Client: The target is a LuxR family transcriptional regulator from Bacillales.

Target sequence: MAMHLSEKEKEVAILVAQGMKDIEIAQRLFISRRRVGEIIFSIKVKWEIISRVQIGILACHLGWVCPPVDALYDEVRQHKRGLTYA

Starting minibinder: PSLFDMMDPEEEAEYETLKQDFKDSKKFVEERLAAASSKENKAMIKKHMILLPIFFLFFVIKALKKVKARLAAQ

The two are predicted to dock like this:
Amino acid sequence: MAMHLSEKEKEVAILVAQGMKDIEIAQRLFISRRRVGEIIFSIKVKWEIISRVQIGILACHLGWVCPPVDALYDEVRQHKRGLTYA
Amino acid sequence: PSLFDMMDPEEEAEYETLKQDFKDSKKFVEERLAAASSKENKAMIKKHMILLPIFFLFFVIKALKKVKARLAAQ
């Protein structure tokens, strides 16, 4: 795992871990969507992983960003009520 | 009706991709766990297994928020 990321790769990894799509990341960082895809591919190669969900896990493991568990619990309750239409 | 039932084709495709990423990630992590020889590596991989459904749920919730925002704009 422990391959170091460039500063740009770290920035992209953090945004991926926050759930941003490639186009949103591209807009945020002022780069093309294609370039975002290249950076994400590079992250996956360096970290020897295959998915965006895994990027989030490793970013959290490294202490860069983690899901807000309290807010996630509240969101599950709200979405569960919408998912199961009363 | 649930927000899942209200998805347009693009939203459904995004959700299907997310489900496939989760399935692939789970299989990948399970294979790495079975192959791991050090106790240090096993512990890290088990932490990934615990975090997988949490991150999947987080990304699903973000996808559903997009559906809800689109419907509110109609």

Consultant: All structures and binding effects here come from computer predictions, not measurements.

Client: What does D24Y/S25T do in the binder's first helix?

Consultant: Predicted binding is about the same, so the starting design remains the reference. Y24, like the aspartate, only grazes target I50. T25 retains a hydroxyl, keeping serine's hydrogen bond to target S51 and its contact with Q54, although binder D21 loses touch with S51.

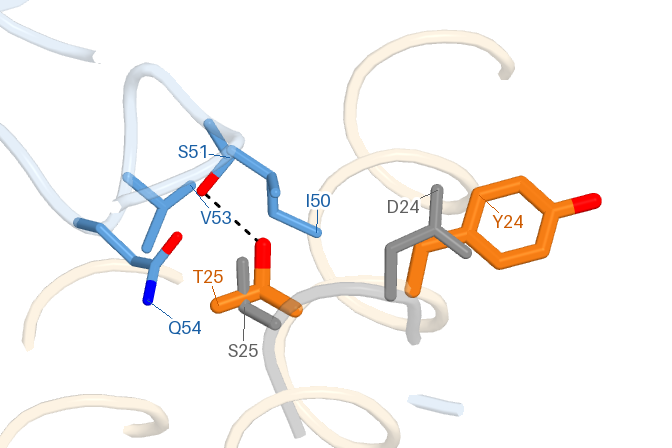
D24Y/S25T near target I50, S51 and Q54, with old side chains gray, new ones orange and target residues blue. These views use one predicted model apiece and draw its polar contacts as dashes; the text follows the consensus of the predictions, so the two can differ.

Client: And L57Y, in the second helix?

Consultant: It makes a comparable predicted binder and is not kept. Both side chains rest against target V76, and the larger ring finds no new partner.

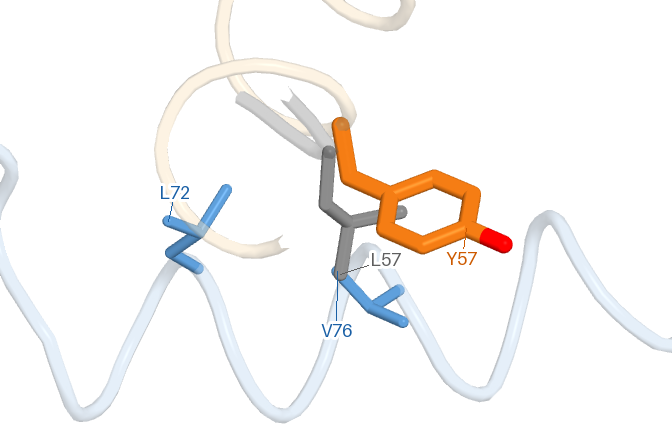
L57Y beside target L72 and V76.

Client: How does F58V fare?

Consultant: This variant is a poorer predicted binder. F58 lies against target Q18, P67 and L72, whereas valine cannot be placed reliably. A short, branched side chain probably cannot span that patch, so phenylalanine stays.

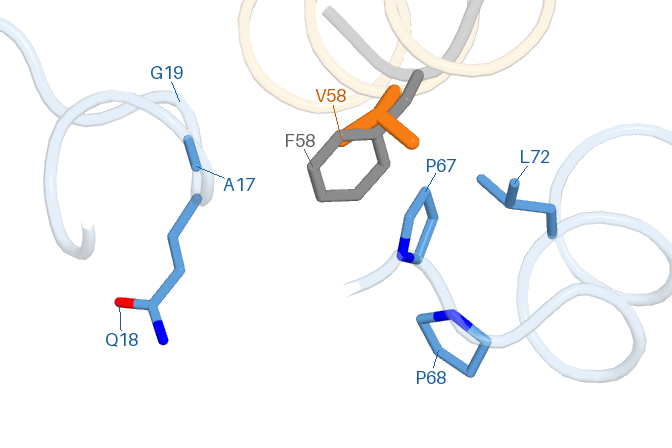
F58V with target Q18, P67 and L72.

Client: What about K66R, farther along that helix?

Consultant: It is a far better predicted binder and becomes the reference. Lysine sits against target K21, positive beside positive. Arginine keeps that neighbor but adds a salt bridge to target E24 and a hydrogen bond to the backbone of G19. Its broad guanidinium group can serve several partners, which seems to outweigh binder K62 losing its hold on target Q18 and G19.

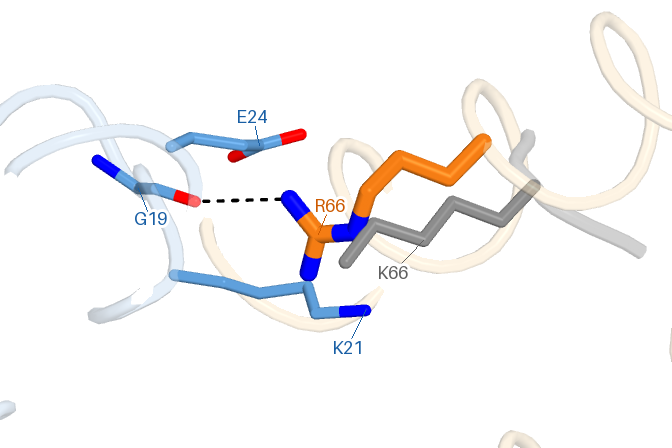
K66R with target G19, K21 and E24.

Client: What happens with L52K in the second helix?

Consultant: The result is a poorer predicted binder, so leucine stays. Lysine still meets target I57, but putting a charge against that hydrophobic side chain probably costs favorable interactions with water. Other contacts shift too, with binder F28 trading target I50 for Q54.

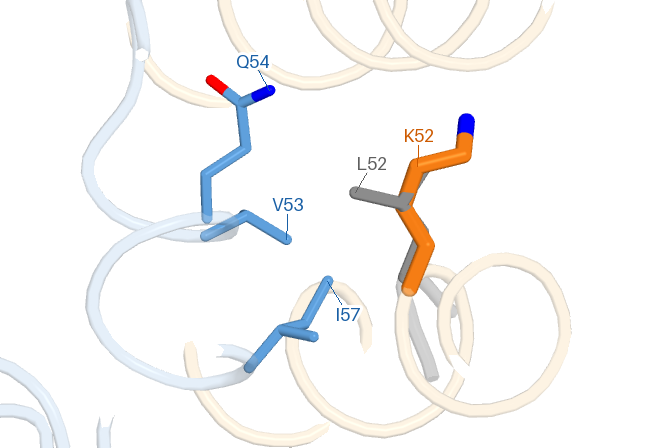
L52K near target V53, Q54 and I57.

Client: And F59Q?

Consultant: That gives a far poorer predicted binder. The F59 ring fits against target A17, G19, R52 and V53, linking two stretches of the target chain. Glutamine only skims R52 and V53, suggesting that a flexible amide cannot replace a broad nonpolar face. F59 is retained.

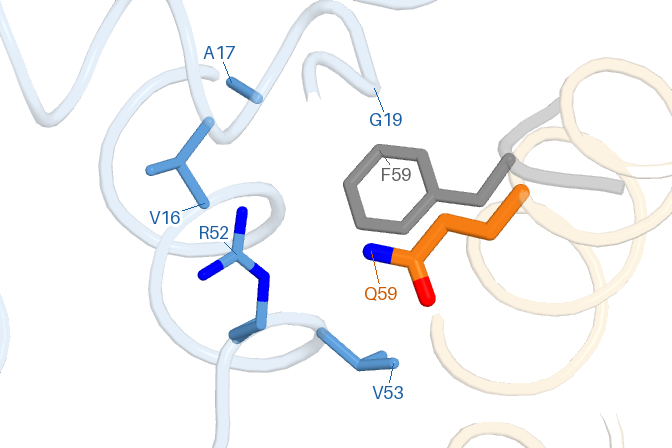
F59Q among target A17, G19, R52 and V53.

Client: Back in the first helix, what does F28M do?

Consultant: It yields a better predicted binder and is carried forward. Phenylalanine contacts target loop residues I49 and I50, while methionine contacts just I50. A flexible chain may fit the loop with less strain, but the contacts alone do not explain the gain.

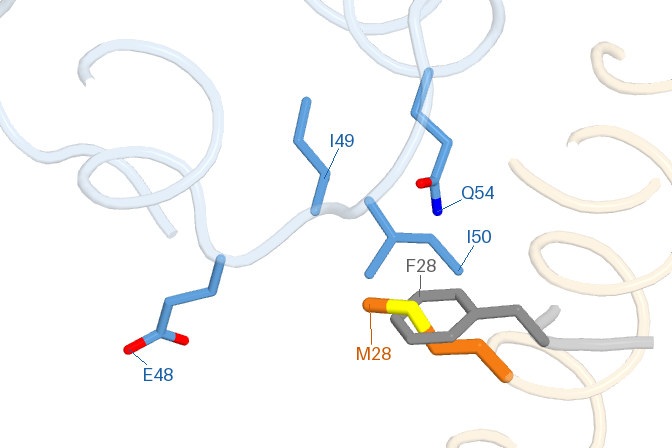
F28M beside target I49 and I50.

Client: How about M28Q/K62Q?

Consultant: As a predicted binder, it is level with the reference, which stands. Q28 keeps the contact with target I50 and adds a hydrogen bond to Q54. Q62 settles against target G19, which lysine only brushes. The new bond may merely replace one the amide would make with water.

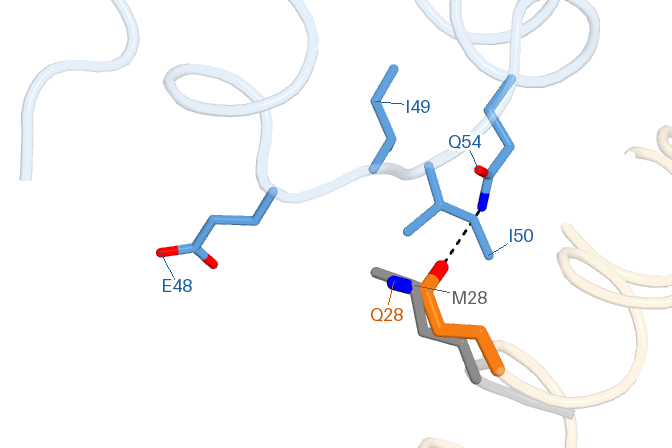
M28Q with target I50 and Q54.

Client: What does D24V do?

Consultant: It makes a poorer predicted binder and is dropped. Valine sits more fully against target I50 than aspartate does, and binder I54 gains target P67, so the contacts do not account for the loss. Valine's modest tendency to form helices is one possible factor.

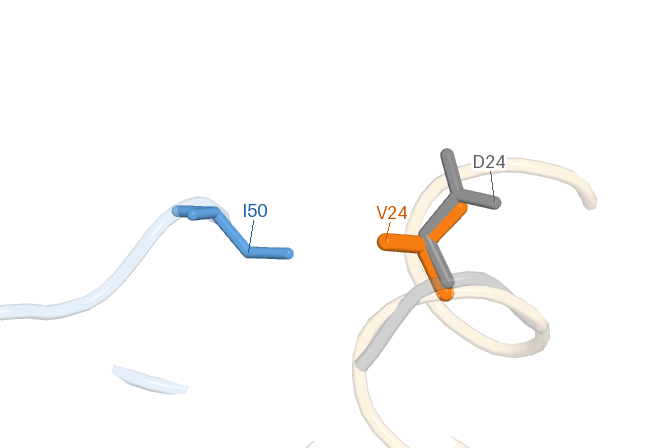
D24V next to target I50.

Client: And P1Q/V29Y?

Consultant: This pair is a better predicted binder and becomes the reference. In the first helix, V29 hardly reaches target Q54, while tyrosine lies against both Q54 and I57. At the binder's tip, proline's faint contact with target Y85 gives way to a glutamine with no stable partner. Binder H48 also gains a hydrogen bond to target H61, and binder L52 reaches target V53. Tyrosine's reach is a plausible cause, but this variant does not separate the changes.

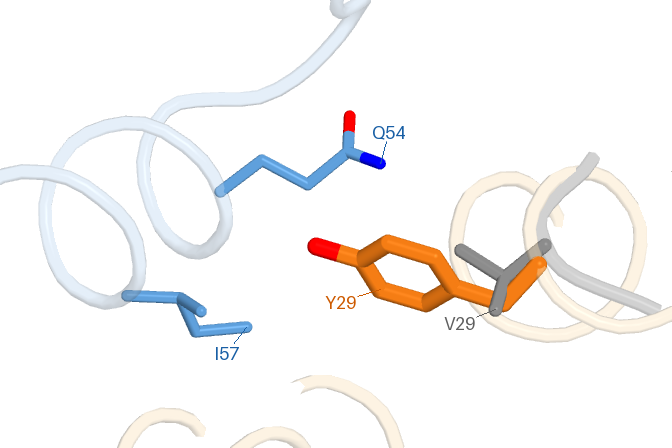
V29Y with target Q54 and I57.

Client: What about M28Q alone on this reference?

Consultant: Predicted binding is essentially unchanged, and methionine stays. Glutamine again holds target I50 and hydrogen bonds to Q54. A flexible chain of about this length appears sufficient, polar tip or not.

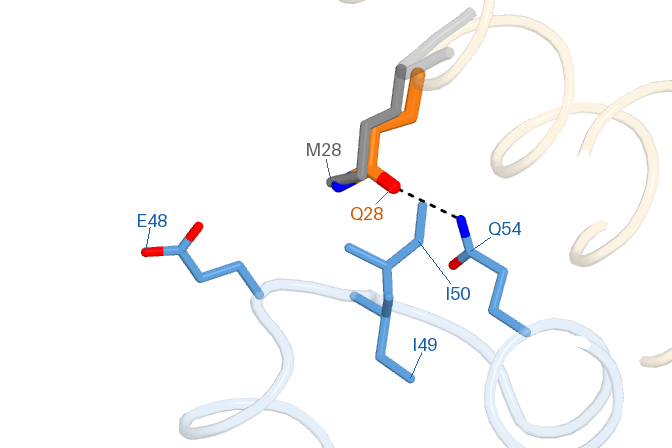
M28Q near target I49, I50 and Q54.

Client: How does S25N/H48M, with a change in each helix, compare?

Consultant: It is a far poorer predicted binder and is set aside. N25 keeps the hydrogen bond to target S51 and adds one to Q54. M48 loses histidine's bond to target H61 but lies along I57, L58 and H61. Meanwhile, binder M28 loses target I50, and binder Y29 loses target Q54 and I57. The new contacts may come at the cost of the first helix's seating.

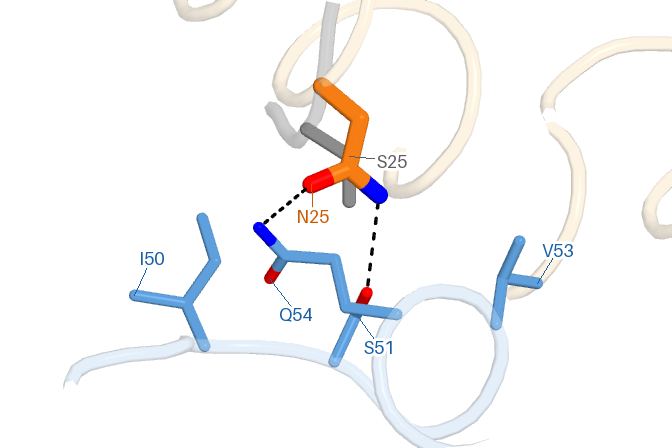
S25N with target S51 and Q54.

Client: And H48M/I61L?

Consultant: This one is neither a better nor a poorer predicted binder, so the reference holds. M48 makes the same trade of hydrogen bond for nonpolar contact. L61 keeps isoleucine's contact with target E75 but loses L72. Since H48M is tolerated here, suspicion for the previous loss falls on S25N, alone or in combination. Asparagine may fit poorly where serine and threonine are accepted.

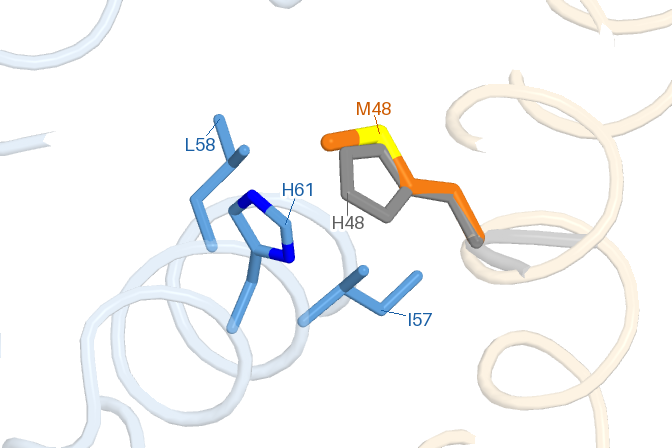
H48M beside target I57, L58 and H61.

Client: What does F59I give?

Consultant: A poorer predicted binder, so it is not kept. Isoleucine retains target V53 but gives up A17, G19 and R52, and a new salt bridge from binder E14 to target K21 does not compensate. Together with F59Q, this suggests that the site needs the ring's size and shape as well as its hydrophobicity.

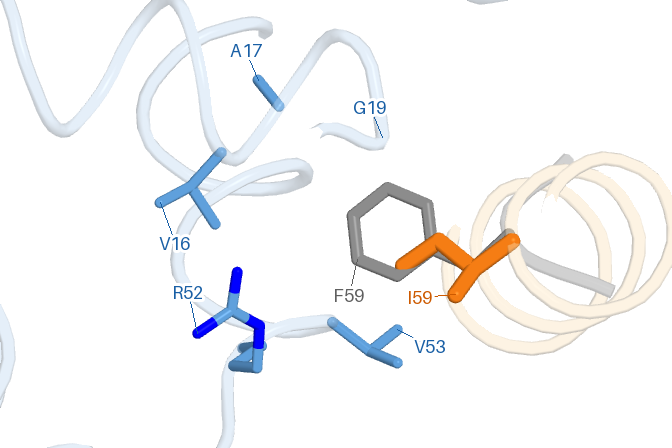
F59I among target A17, G19, R52 and V53.

Client: How about D24W?

Consultant: The variant is a similar predicted binder and is not adopted. Despite its bulk, tryptophan stays as marginal to target I50 as aspartate. Added contacts from binder M28 and L64 to target I49 and L83, respectively, bring no evident benefit.

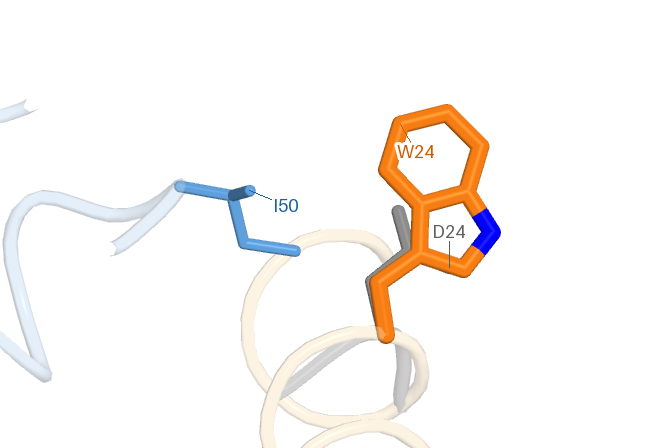
D24W next to target I50.

Client: And K62Q by itself?

Consultant: Predicted binding hardly moves, and lysine stays. Either residue only brushes target Q18 and G19. With binder R66 engaging this region, the charge at position 62 seems dispensable.

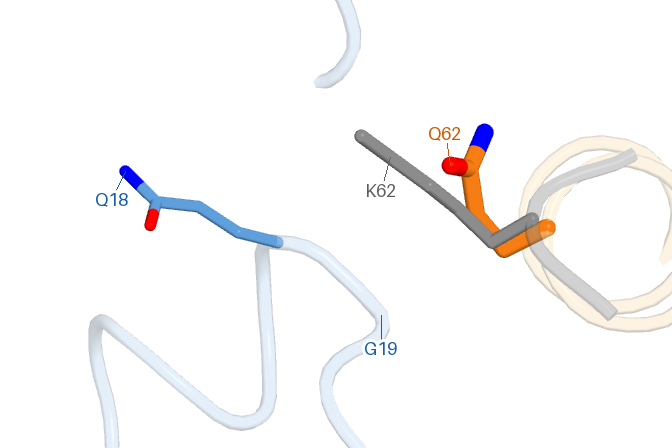
K62Q near target Q18 and G19.

Client: What happens with D24R?

Consultant: It amounts to an equivalent predicted binder, leaving the reference in place. Arginine makes fuller contact with target I50. In the second helix, binder L51 and I54 gain contacts while F55 and F58 lose target P67. Even reversing the charge has little net effect, so position 24 looks peripheral, although valine does hurt there.

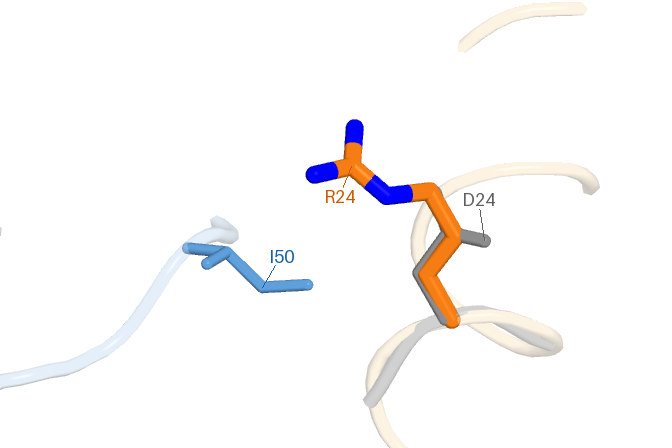
D24R next to target I50.

Client: What about Q1P/M28Q?

Consultant: This predicted binder is on a par with the reference, and neither change is kept. Neither residue at position 1 holds the target steadily, and Q28 again meets target I50 and bonds to Q54. As M28Q alone is also neutral, position 1 appears unimportant, which points to V29Y as the source of the earlier pair's gain.

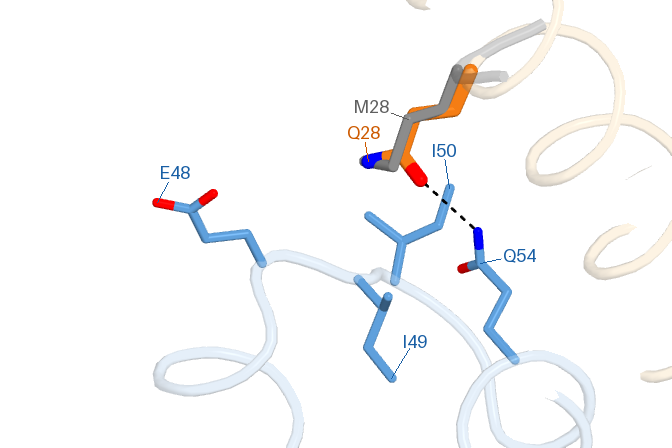
M28Q beside target I50 and Q54.

Client: How does L52K fare on the current reference?

Consultant: Here it is a far poorer predicted binder. Leucine now touches target V53 and I57, and lysine keeps only I57. Binder M28 and Y29 lose target I50 and I57, respectively, and binder R32 loses its hydrogen bond to the backbone of target E48. The penalty may be larger than before because the charge now also unsettles Y29, which shares that patch.

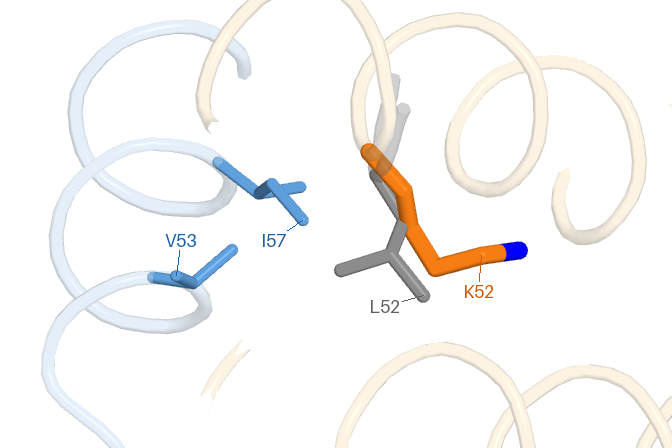
L52K with target V53 and I57.

Client: Which design ranks highest overall?

Consultant: The reference carrying P1Q/F28M/V29Y/K66R. It is a far better predicted binder than the start, and its interface is modelled with confidence.

Its sequence: QSLFDMMDPEEEAEYETLKQDFKDSKKMYEERLAAASSKENKAMIKKHMILLPIFFLFFVIKALKRVKARLAAQ

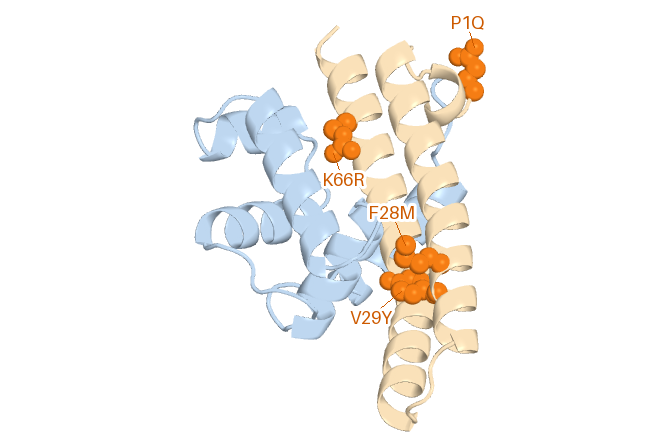
The whole final complex, with the target pale blue, the binder pale orange and side chains that differ from the start as orange spheres.

Client: What does this target want from a binder?

Consultant: The predictions favor a hydrophobic core on the second helix: leucine at 52 against target V53 and I57, phenylalanine at 58 against Q18, P67 and L72, and phenylalanine at 59 across A17, G19, R52 and V53. Binder L51 and F55 also line this core, though no variant changes them. Farther along, arginine is favored at 66, where it reaches target E24 and the G19 backbone.

On the first helix, the predictions favor a small hydroxyl side chain at 25 for target S51, flexible methionine or glutamine at 28 for I50, and probably tyrosine at 29 for Q54 and I57. Binder positions 1, 48, 57, 61 and 62 appear more forgiving.

They disfavor lysine at 52, smaller nonaromatic residues at 58 or 59, valine at 24 and probably asparagine at 25. An extra hydrogen bond or contact does not by itself make a better predicted binder, especially when neighboring residues lose theirs.